Q: The target is the chemotaxis protein CheW from Halorubrum.

Target sequence: MAEPLGELLEFRLGGERYCLDIAYVDEIVTTTDIRSIPNAPDHVTGVTDLRGRTTTVVDPGVVLDVDDERDRTHIVVLDDEELTDTEGTVGWLVEDVRQVITASEDDVDRTPAMDDTPVAGVISNDSEFVVQLDPRTVAT

Starting minibinder: SKKDKEIIKKAIEKAEEILERYKAGEDIEEKLDEFEDVIKEGKIEGQVLKWFYRELRKKLPNPSPDQRTILRKMLQRIVEVMLQN

A model of the two together, with the target as the first chain:
Amino acid sequence: MAEPLGELLEFRLGGERYCLDIAYVDEIVTTTDIRSIPNAPDHVTGVTDLRGRTTTVVDPGVVLDVDDERDRTHIVVLDDEELTDTEGTVGWLVEDVRQVITASEDDVDRTPAMDDTPVAGVISNDSEFVVQLDPRTVAT
Amino acid sequence: SKKDKEIIKKAIEKAEEILERYKAGEDIEEKLDEFEDVIKEGKIEGQVLKWFYRELRKKLPNPSPDQRTILRKMLQRIVEVMLQN
């Protein structure tokens, strides 16, 4: 079932523009102390407690191999109900959160060459582009 | 929680008012400020973005371009409140 494009939360990874469907977003919080987990995969930065909820913090920049040295200022907490494959709450560590954008199907290129990546599509607007990610393909 | 449900109810009522004012060609900035104040009441309870978006999209399954503009502005205000946490 294809849904029309709705509202997208835009953020930065590796200095570049990314977004996800805002329906996946539970909340956005300022980065806080994250406890590393011994022997965790490279993309798992650690865990943090958000008002009594243990949240696994993932760095999608590492997954996408676009990591850089810029500070990660926020955690985008994902909606547990939309991510049935995960154990517990997951948050994405991002460089910053920029804005809410809208897009239509006419603005999106969903070229099939992206089958094995977390990229859901590329949104082109006014000589810039924003890479849309599917959070269901990043955390596992 | 009951407090979260009351905040969402207030936010939806304000959102419907904003949409009607915009359709009528009225300025909406003061009402967007009032909307933001409603959102600030709920910031310590979490999940306001998730529930507001779900509830509003039930009422606007195929939003017009004007409605999408206003929805984006309201979501932007919610995000800005969250960025201050």

A: All structures and outcomes here are computed predictions, with effects judged at the binding interface rather than measured.

Q: What do the binder swaps G46H, R54Y, R72W and N85T do? On the target, G46 grazes E27 and R51, R54 forms salt bridges with D79, E81 and E82, R72 rests against V100, I101 and T102, and N85's backbone hydrogen-bonds to T30.

A: The modelled interface deteriorates sharply, with no reliable placement for the binder. Losing arginine's charge beside three acidic residues may contribute, though no swap is isolated.

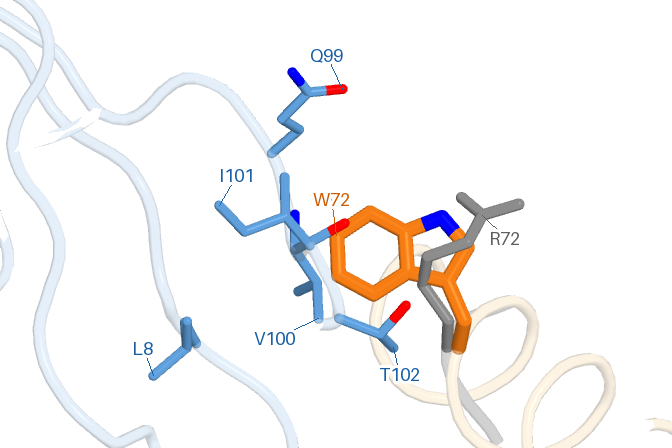
R72W laid onto the earlier pose near target V100, I101 and T102, with the old side chain gray, the new one orange and target residues blue. Dashes in these pictures mark polar contacts in a single prediction; the text goes by what most predictions agree on, which may be fewer bonds.

Q: And D37K, Q47K, V48R and R68Q? Binder D37 and V48 have no steady target contact, Q47 hydrogen-bonds to target D26, and R68 brushes target E7, T102 and A103.

A: The modelled interaction gets stronger, making this the best design so far. Q68 hydrogen-bonds to target E7 and the backbone of target L5, while the other new residues make no lasting contact. Binder G46 gains a backbone hydrogen bond with target D26, though L49 loses its packing. Glutamine's amide may suit its site, but the four swaps share the credit and all carry forward.

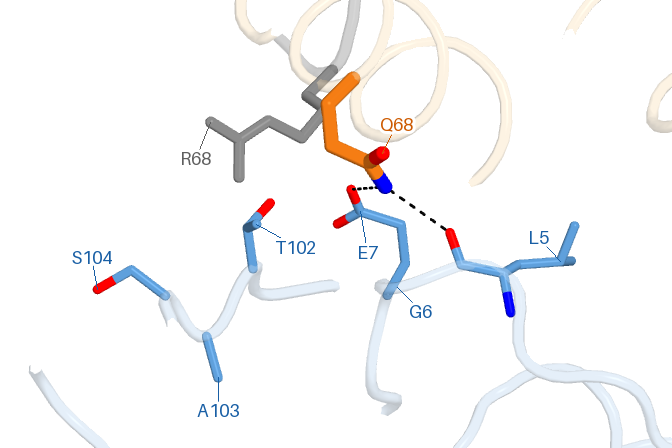
R68Q near target L5, G6 and E7.

Q: What about L49D, Y53L, R57N and L71Y? On the target, L49 now skims V25 and D26, Y53 lies against L5, R57 touches L5 and hydrogen-bonds to E3's backbone, and L71 meets L5 and E7.

A: A large predicted loss follows, and the binding pose is uncertain. Aspartate near target D26 could be repelled, and the shorter residues at 53 and 57 may fall short of their partners.

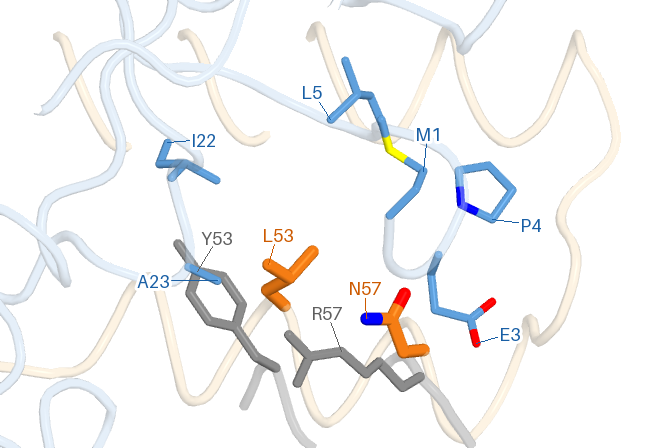
R57N and Y53L near target E3, L5, I22 and A23.

Q: How do K5E, K59Y and K73L fare? None of these binder lysines steadily touches the target.

A: The modelled interaction gets weaker. The replacements make no steady contact either, but the pose shifts: binder L49 regains target I22 and V25, while binder E45 loses a salt bridge to target R51. The contacts give no clear cause, although shedding three positive charges may matter against an acidic target.

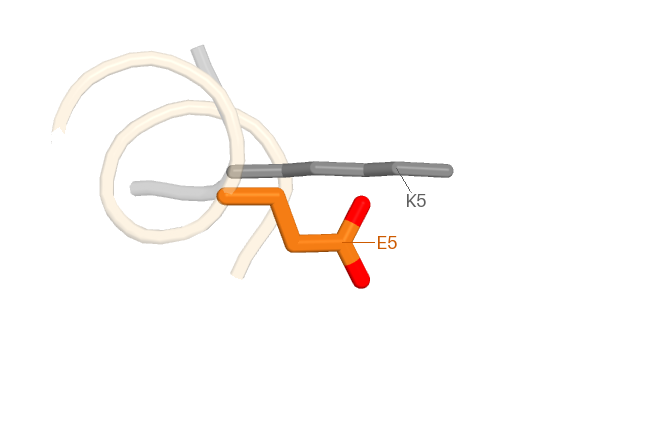
K5E, with the old binder laid onto the new pose and no target residue close enough to draw.

Q: What happens with G46Y, K50R, R72Y and L83F? On the target, G46 bonds to D26's backbone, K50 pairs with D79 and E81, R72 lies along E7, V100 and I101, and L83 sits against H74 and V97.

A: The predicted loss is large, and no dependable pose emerges. K50R keeps the charge, so crowding from three new aromatic rings, or the loss of glycine's flexibility, seems a likelier cause.

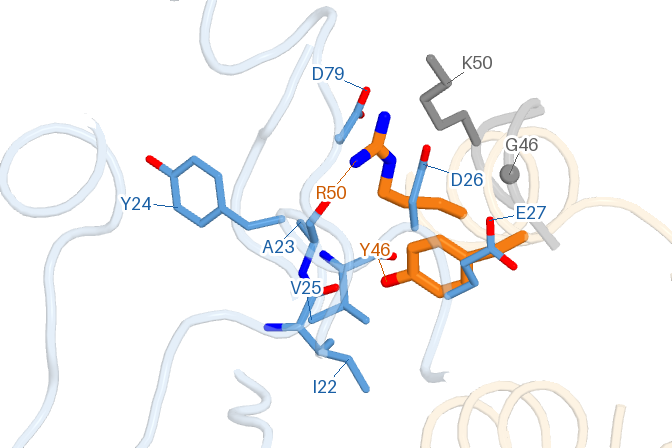
K50R and G46Y laid onto the earlier pose near target V25, D26, E27 and D79.

Q: And V38K, L83E and N85Q? Binder V38 has no regular target partner, L83 contacts target H74 and V97, and N85 lightly touches target I28 and T30.

A: The modelled interface deteriorates badly. E83 still touches target H74 and makes a backbone hydrogen bond to it, but loses target V97. Q85 only grazes target T30, and K38 has no steady contact. A carboxylate is probably a poor substitute for leucine beside a nonpolar valine.

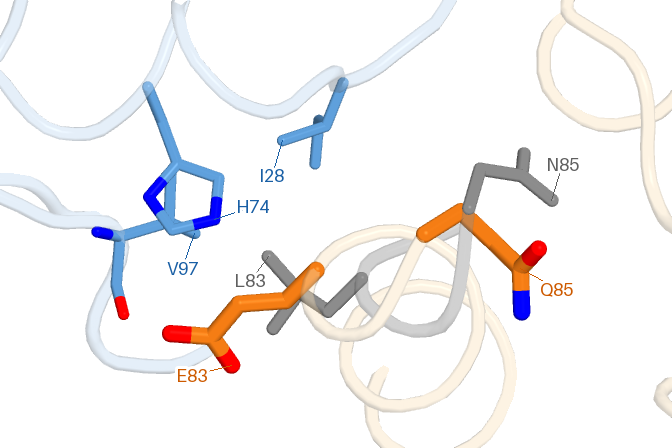
L83E and N85Q near target I28, H74 and V97.

Q: What comes of K50Y, R72N and L75Y? On the target, K50 bridges to D79 and E81, R72 touches E7, V100 and I101, and L75 nestles among L5, E7, I22 and V100.

A: The modelled interaction gets much weaker, leaving the binder's position unresolved. Tyrosine cannot form lysine's salt bridges, and it may be too large for the site at 75.

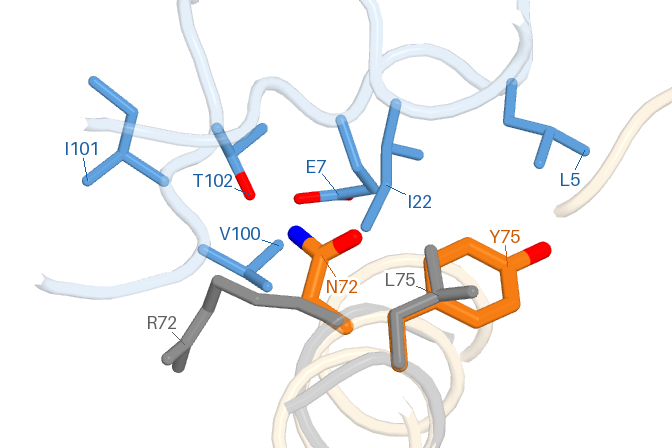
L75Y and R72N laid onto the earlier pose near target E7, I22, V100 and I101.

Q: How about G46M, L49E, Q68N and L75F? On the target, G46 bonds to D26's backbone, L49 brushes V25 and D26, Q68 hydrogen-bonds to L5 and E7, and L75 touches L5, E7, I22 and V100.

A: This brings a steep predicted loss, without a trustworthy pose. Glutamate at 49 adds acid near target D26, while phenylalanine may fit poorly in leucine's space.

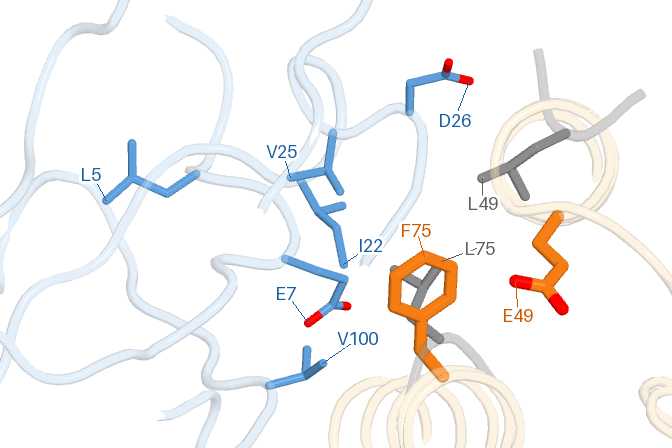
L75F and L49E near target I22, V25, D26 and V100.

Q: What do Q68E, L75E, M82N and L83I do? On the target, Q68 and L75 both contact L5 and E7, L75 also reaches I22 and V100, M82 lies against E27 and I28, and L83 meets H74 and V97.

A: The modelled interface gets far worse, and the binder cannot be placed with confidence. Both new glutamates would approach target E7, so repulsion is plausible, as is a loss of nonpolar packing.

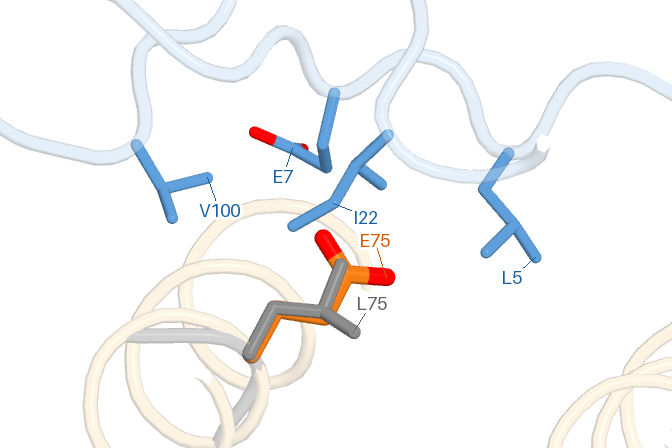
L75E laid onto the earlier pose near target L5, E7, I22 and V100.

Q: And E45D, Q68P and L83F? On the target, E45 pairs with R51 but sits near the like-charged E27, Q68 bonds to L5 and E7, and L83 rests on H74 and V97.

A: The predictions show a heavy loss and no settled pose. Proline removes glutamine's side-chain hydrogen bonds and may distort the binder's fourth helix, though the other swaps could also contribute.

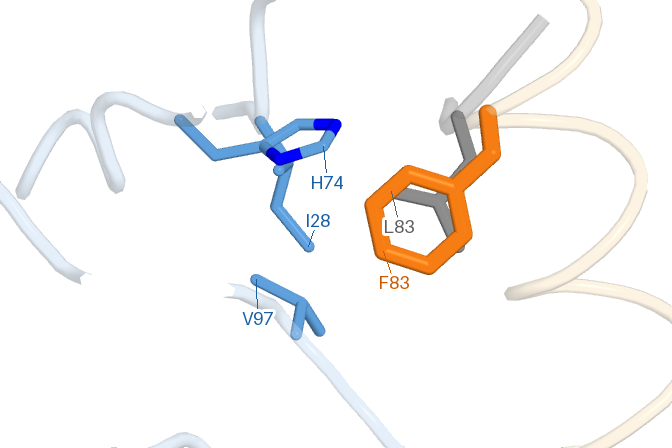
L83F near target I28, H74 and V97.

Q: What about I18A, E30K and I44K? These binder residues, in the first two helices, make no steady contact with the target.

A: The modelled interface improves, and all three swaps carry forward into the best design so far. None of the new residues steadily touches the target, but the binder's nearby loop changes partners. R48 now lies against target D26 and E27, forming a salt bridge with D26, while binder L49 contacts target I22, V25 and I28. Binder E45 leaves both its unfavorable neighbor, target E27, and its partner, target R51, and G46 gives up its bond to target D26. The effect appears indirect, perhaps through added positive charge or altered helix packing.

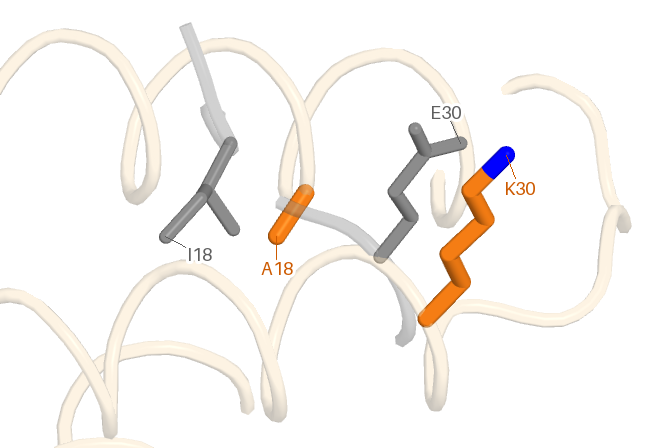
I18A and E30K, with no target residue close enough to draw.

Q: How do R48S, L49Y, V81L and L83E fare? On the target, R48 pairs with D26 though close to the positive R51 and R53, L49 touches I22, V25 and I28, and L83 meets H74 and V97. Binder V81 has no steady partner there.

A: The modelled interaction weakens greatly, and no convincing pose remains. Serine cannot keep the salt bridge, and glutamate at 83 again seems ill suited to a partly nonpolar site.

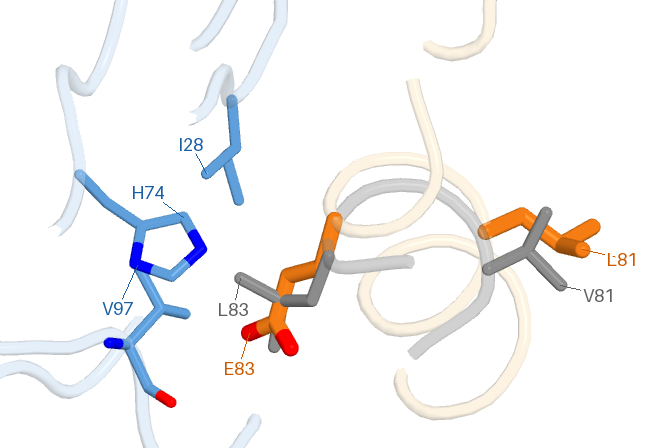
L83E and V81L near target I28, H74 and V97.

Q: And L49M, Y53M and L83F? On the target, L49 lies against I22, V25 and I28, Y53 covers I22 and A23, and L83 touches H74 and V97.

A: The result is a large predicted loss, with the pose in doubt. All three replacements are hydrophobic, which suggests that shape matters at one or more of these sites.

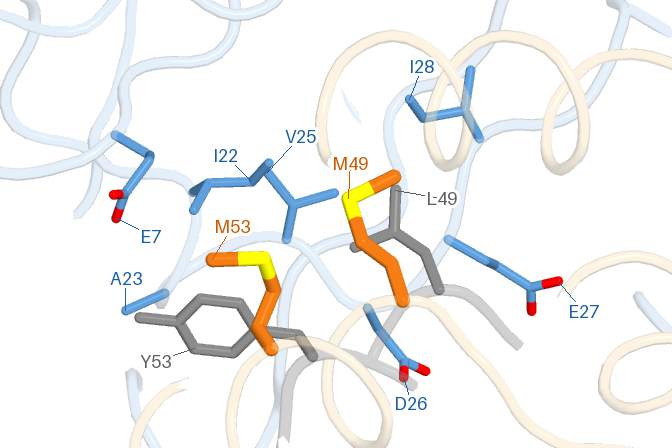
L49M and Y53M near target I22, A23, V25 and I28.

Q: What happens with K50V, Q68F and L75H? On the target, K50 bonds to D26's backbone and pairs with D79, Q68 now rests on P4, and L75 contacts E7 and V100.

A: The modelled interface deteriorates severely, and the binder's placement is unreliable. Valine drops the salt bridge, while histidine puts a polar ring against target V100. Either could be costly.

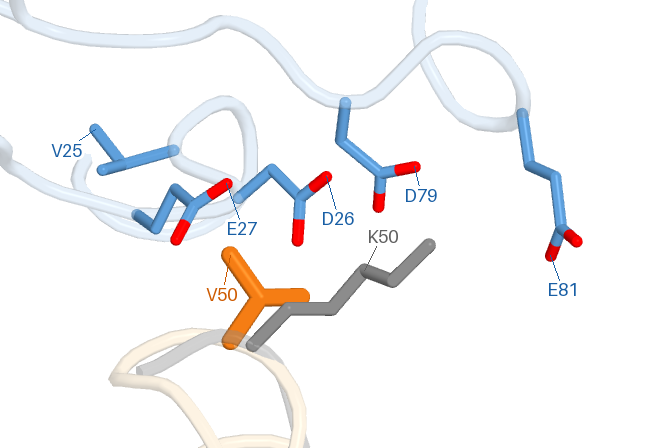
K50V laid onto the earlier pose near target D26, D79 and E81.

Q: What about K50L, L71Q, V79A and N85L? On the target, K50 engages D26 and D79, L71 leans on E7, V79 fits among L9, I28 and V100, and N85 just reaches T30.

A: The modelled interaction is far weaker, with no well-defined pose. Position 50 again loses its charge, and alanine probably leaves a gap in the nonpolar patch that valine fills.

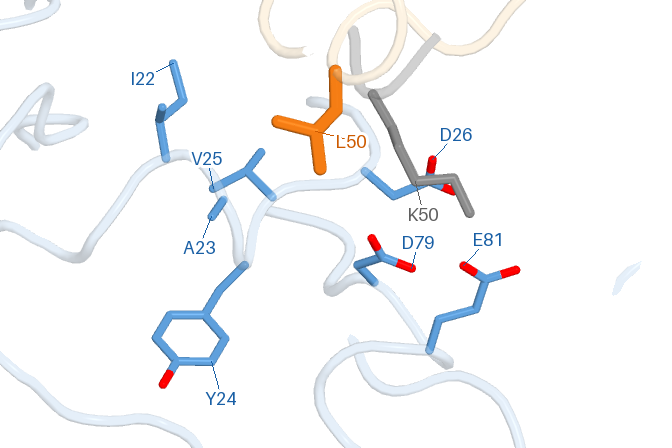
K50L near target D26, D79 and E81.

Q: And L49I, R57F, L71T and R72Y? On the target, L49 contacts I22, V25, I28 and D26's backbone, R57 forms a salt bridge with E7, L71 also touches E7, and R72 lies along V100, I101 and T102.

A: There is a predicted loss. I49 and Y72 keep their predecessors' contacts, but F57 has no steady partner and T71 only skims target E7. Binder V79 also loses target I28. New salt bridges, from binder K50 and K58 to target D26 and E82 respectively, do not compensate. The looser hold on target E7 is a plausible cause.

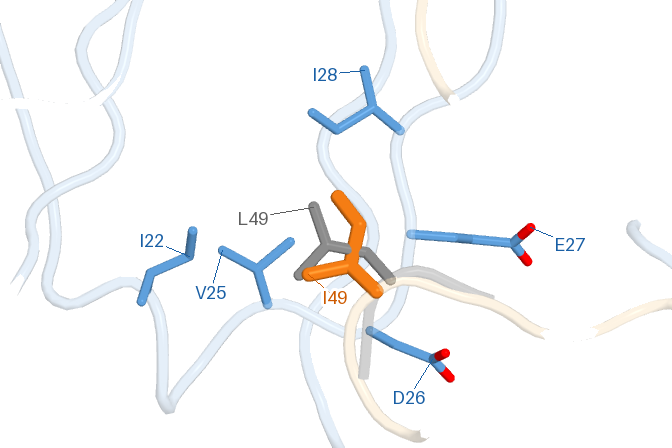
L49I near target I22, V25, D26 and I28.

Q: Which design is best overall?

A: The one carrying D37K, Q47K, V48R and R68Q together with I18A, E30K and I44K. Its modelled interaction is much stronger than the starting design's, and its interface is confidently predicted.

Final sequence: SKKDKEIIKKAIEKAEEALERYKAGEDIEKKLDEFEKVIKEGKKEGKRLKWFYRELRKKLPNPSPDQQTILRKMLQRIVEVMLQN

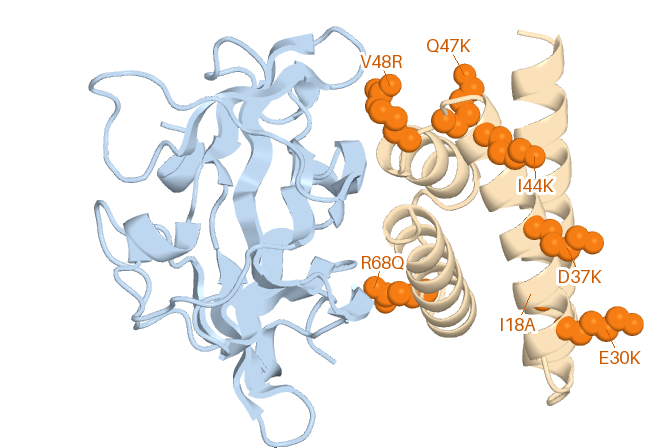
The final complex, with the target pale blue, the binder pale orange and side chains that differ from the start as orange spheres.

Q: What does this target want from a binder?

A: The predictions favor nonpolar contacts flanked by positive charges. Binder L49 and Y53 cover the target's patch around I22, L75 and V79 meet target V100, and L83 rests on target H74 and V97. Aliphatic side chains appear to suit 49, 75, 79 and 83, and tyrosine suits 53.

Long basic side chains match the acidic surroundings: binder R48 pairs with target D26, K50 with target D79, R54 with target D79 and E81, and R57 with target E7. Backbone hydrogen bonds join binder 49 and 50 to target D26, and binder Q76 bonds to target V100's backbone. Binder R72 lies along the neighboring target residues, and Q68 and L71 touch target P4 and E7 respectively.

The predictions disfavor acids or aromatic rings at binder 49, 75 and 83, bulk at 46, and loss of the salt bridges. Because the swaps come in groups, these preferences remain inferences.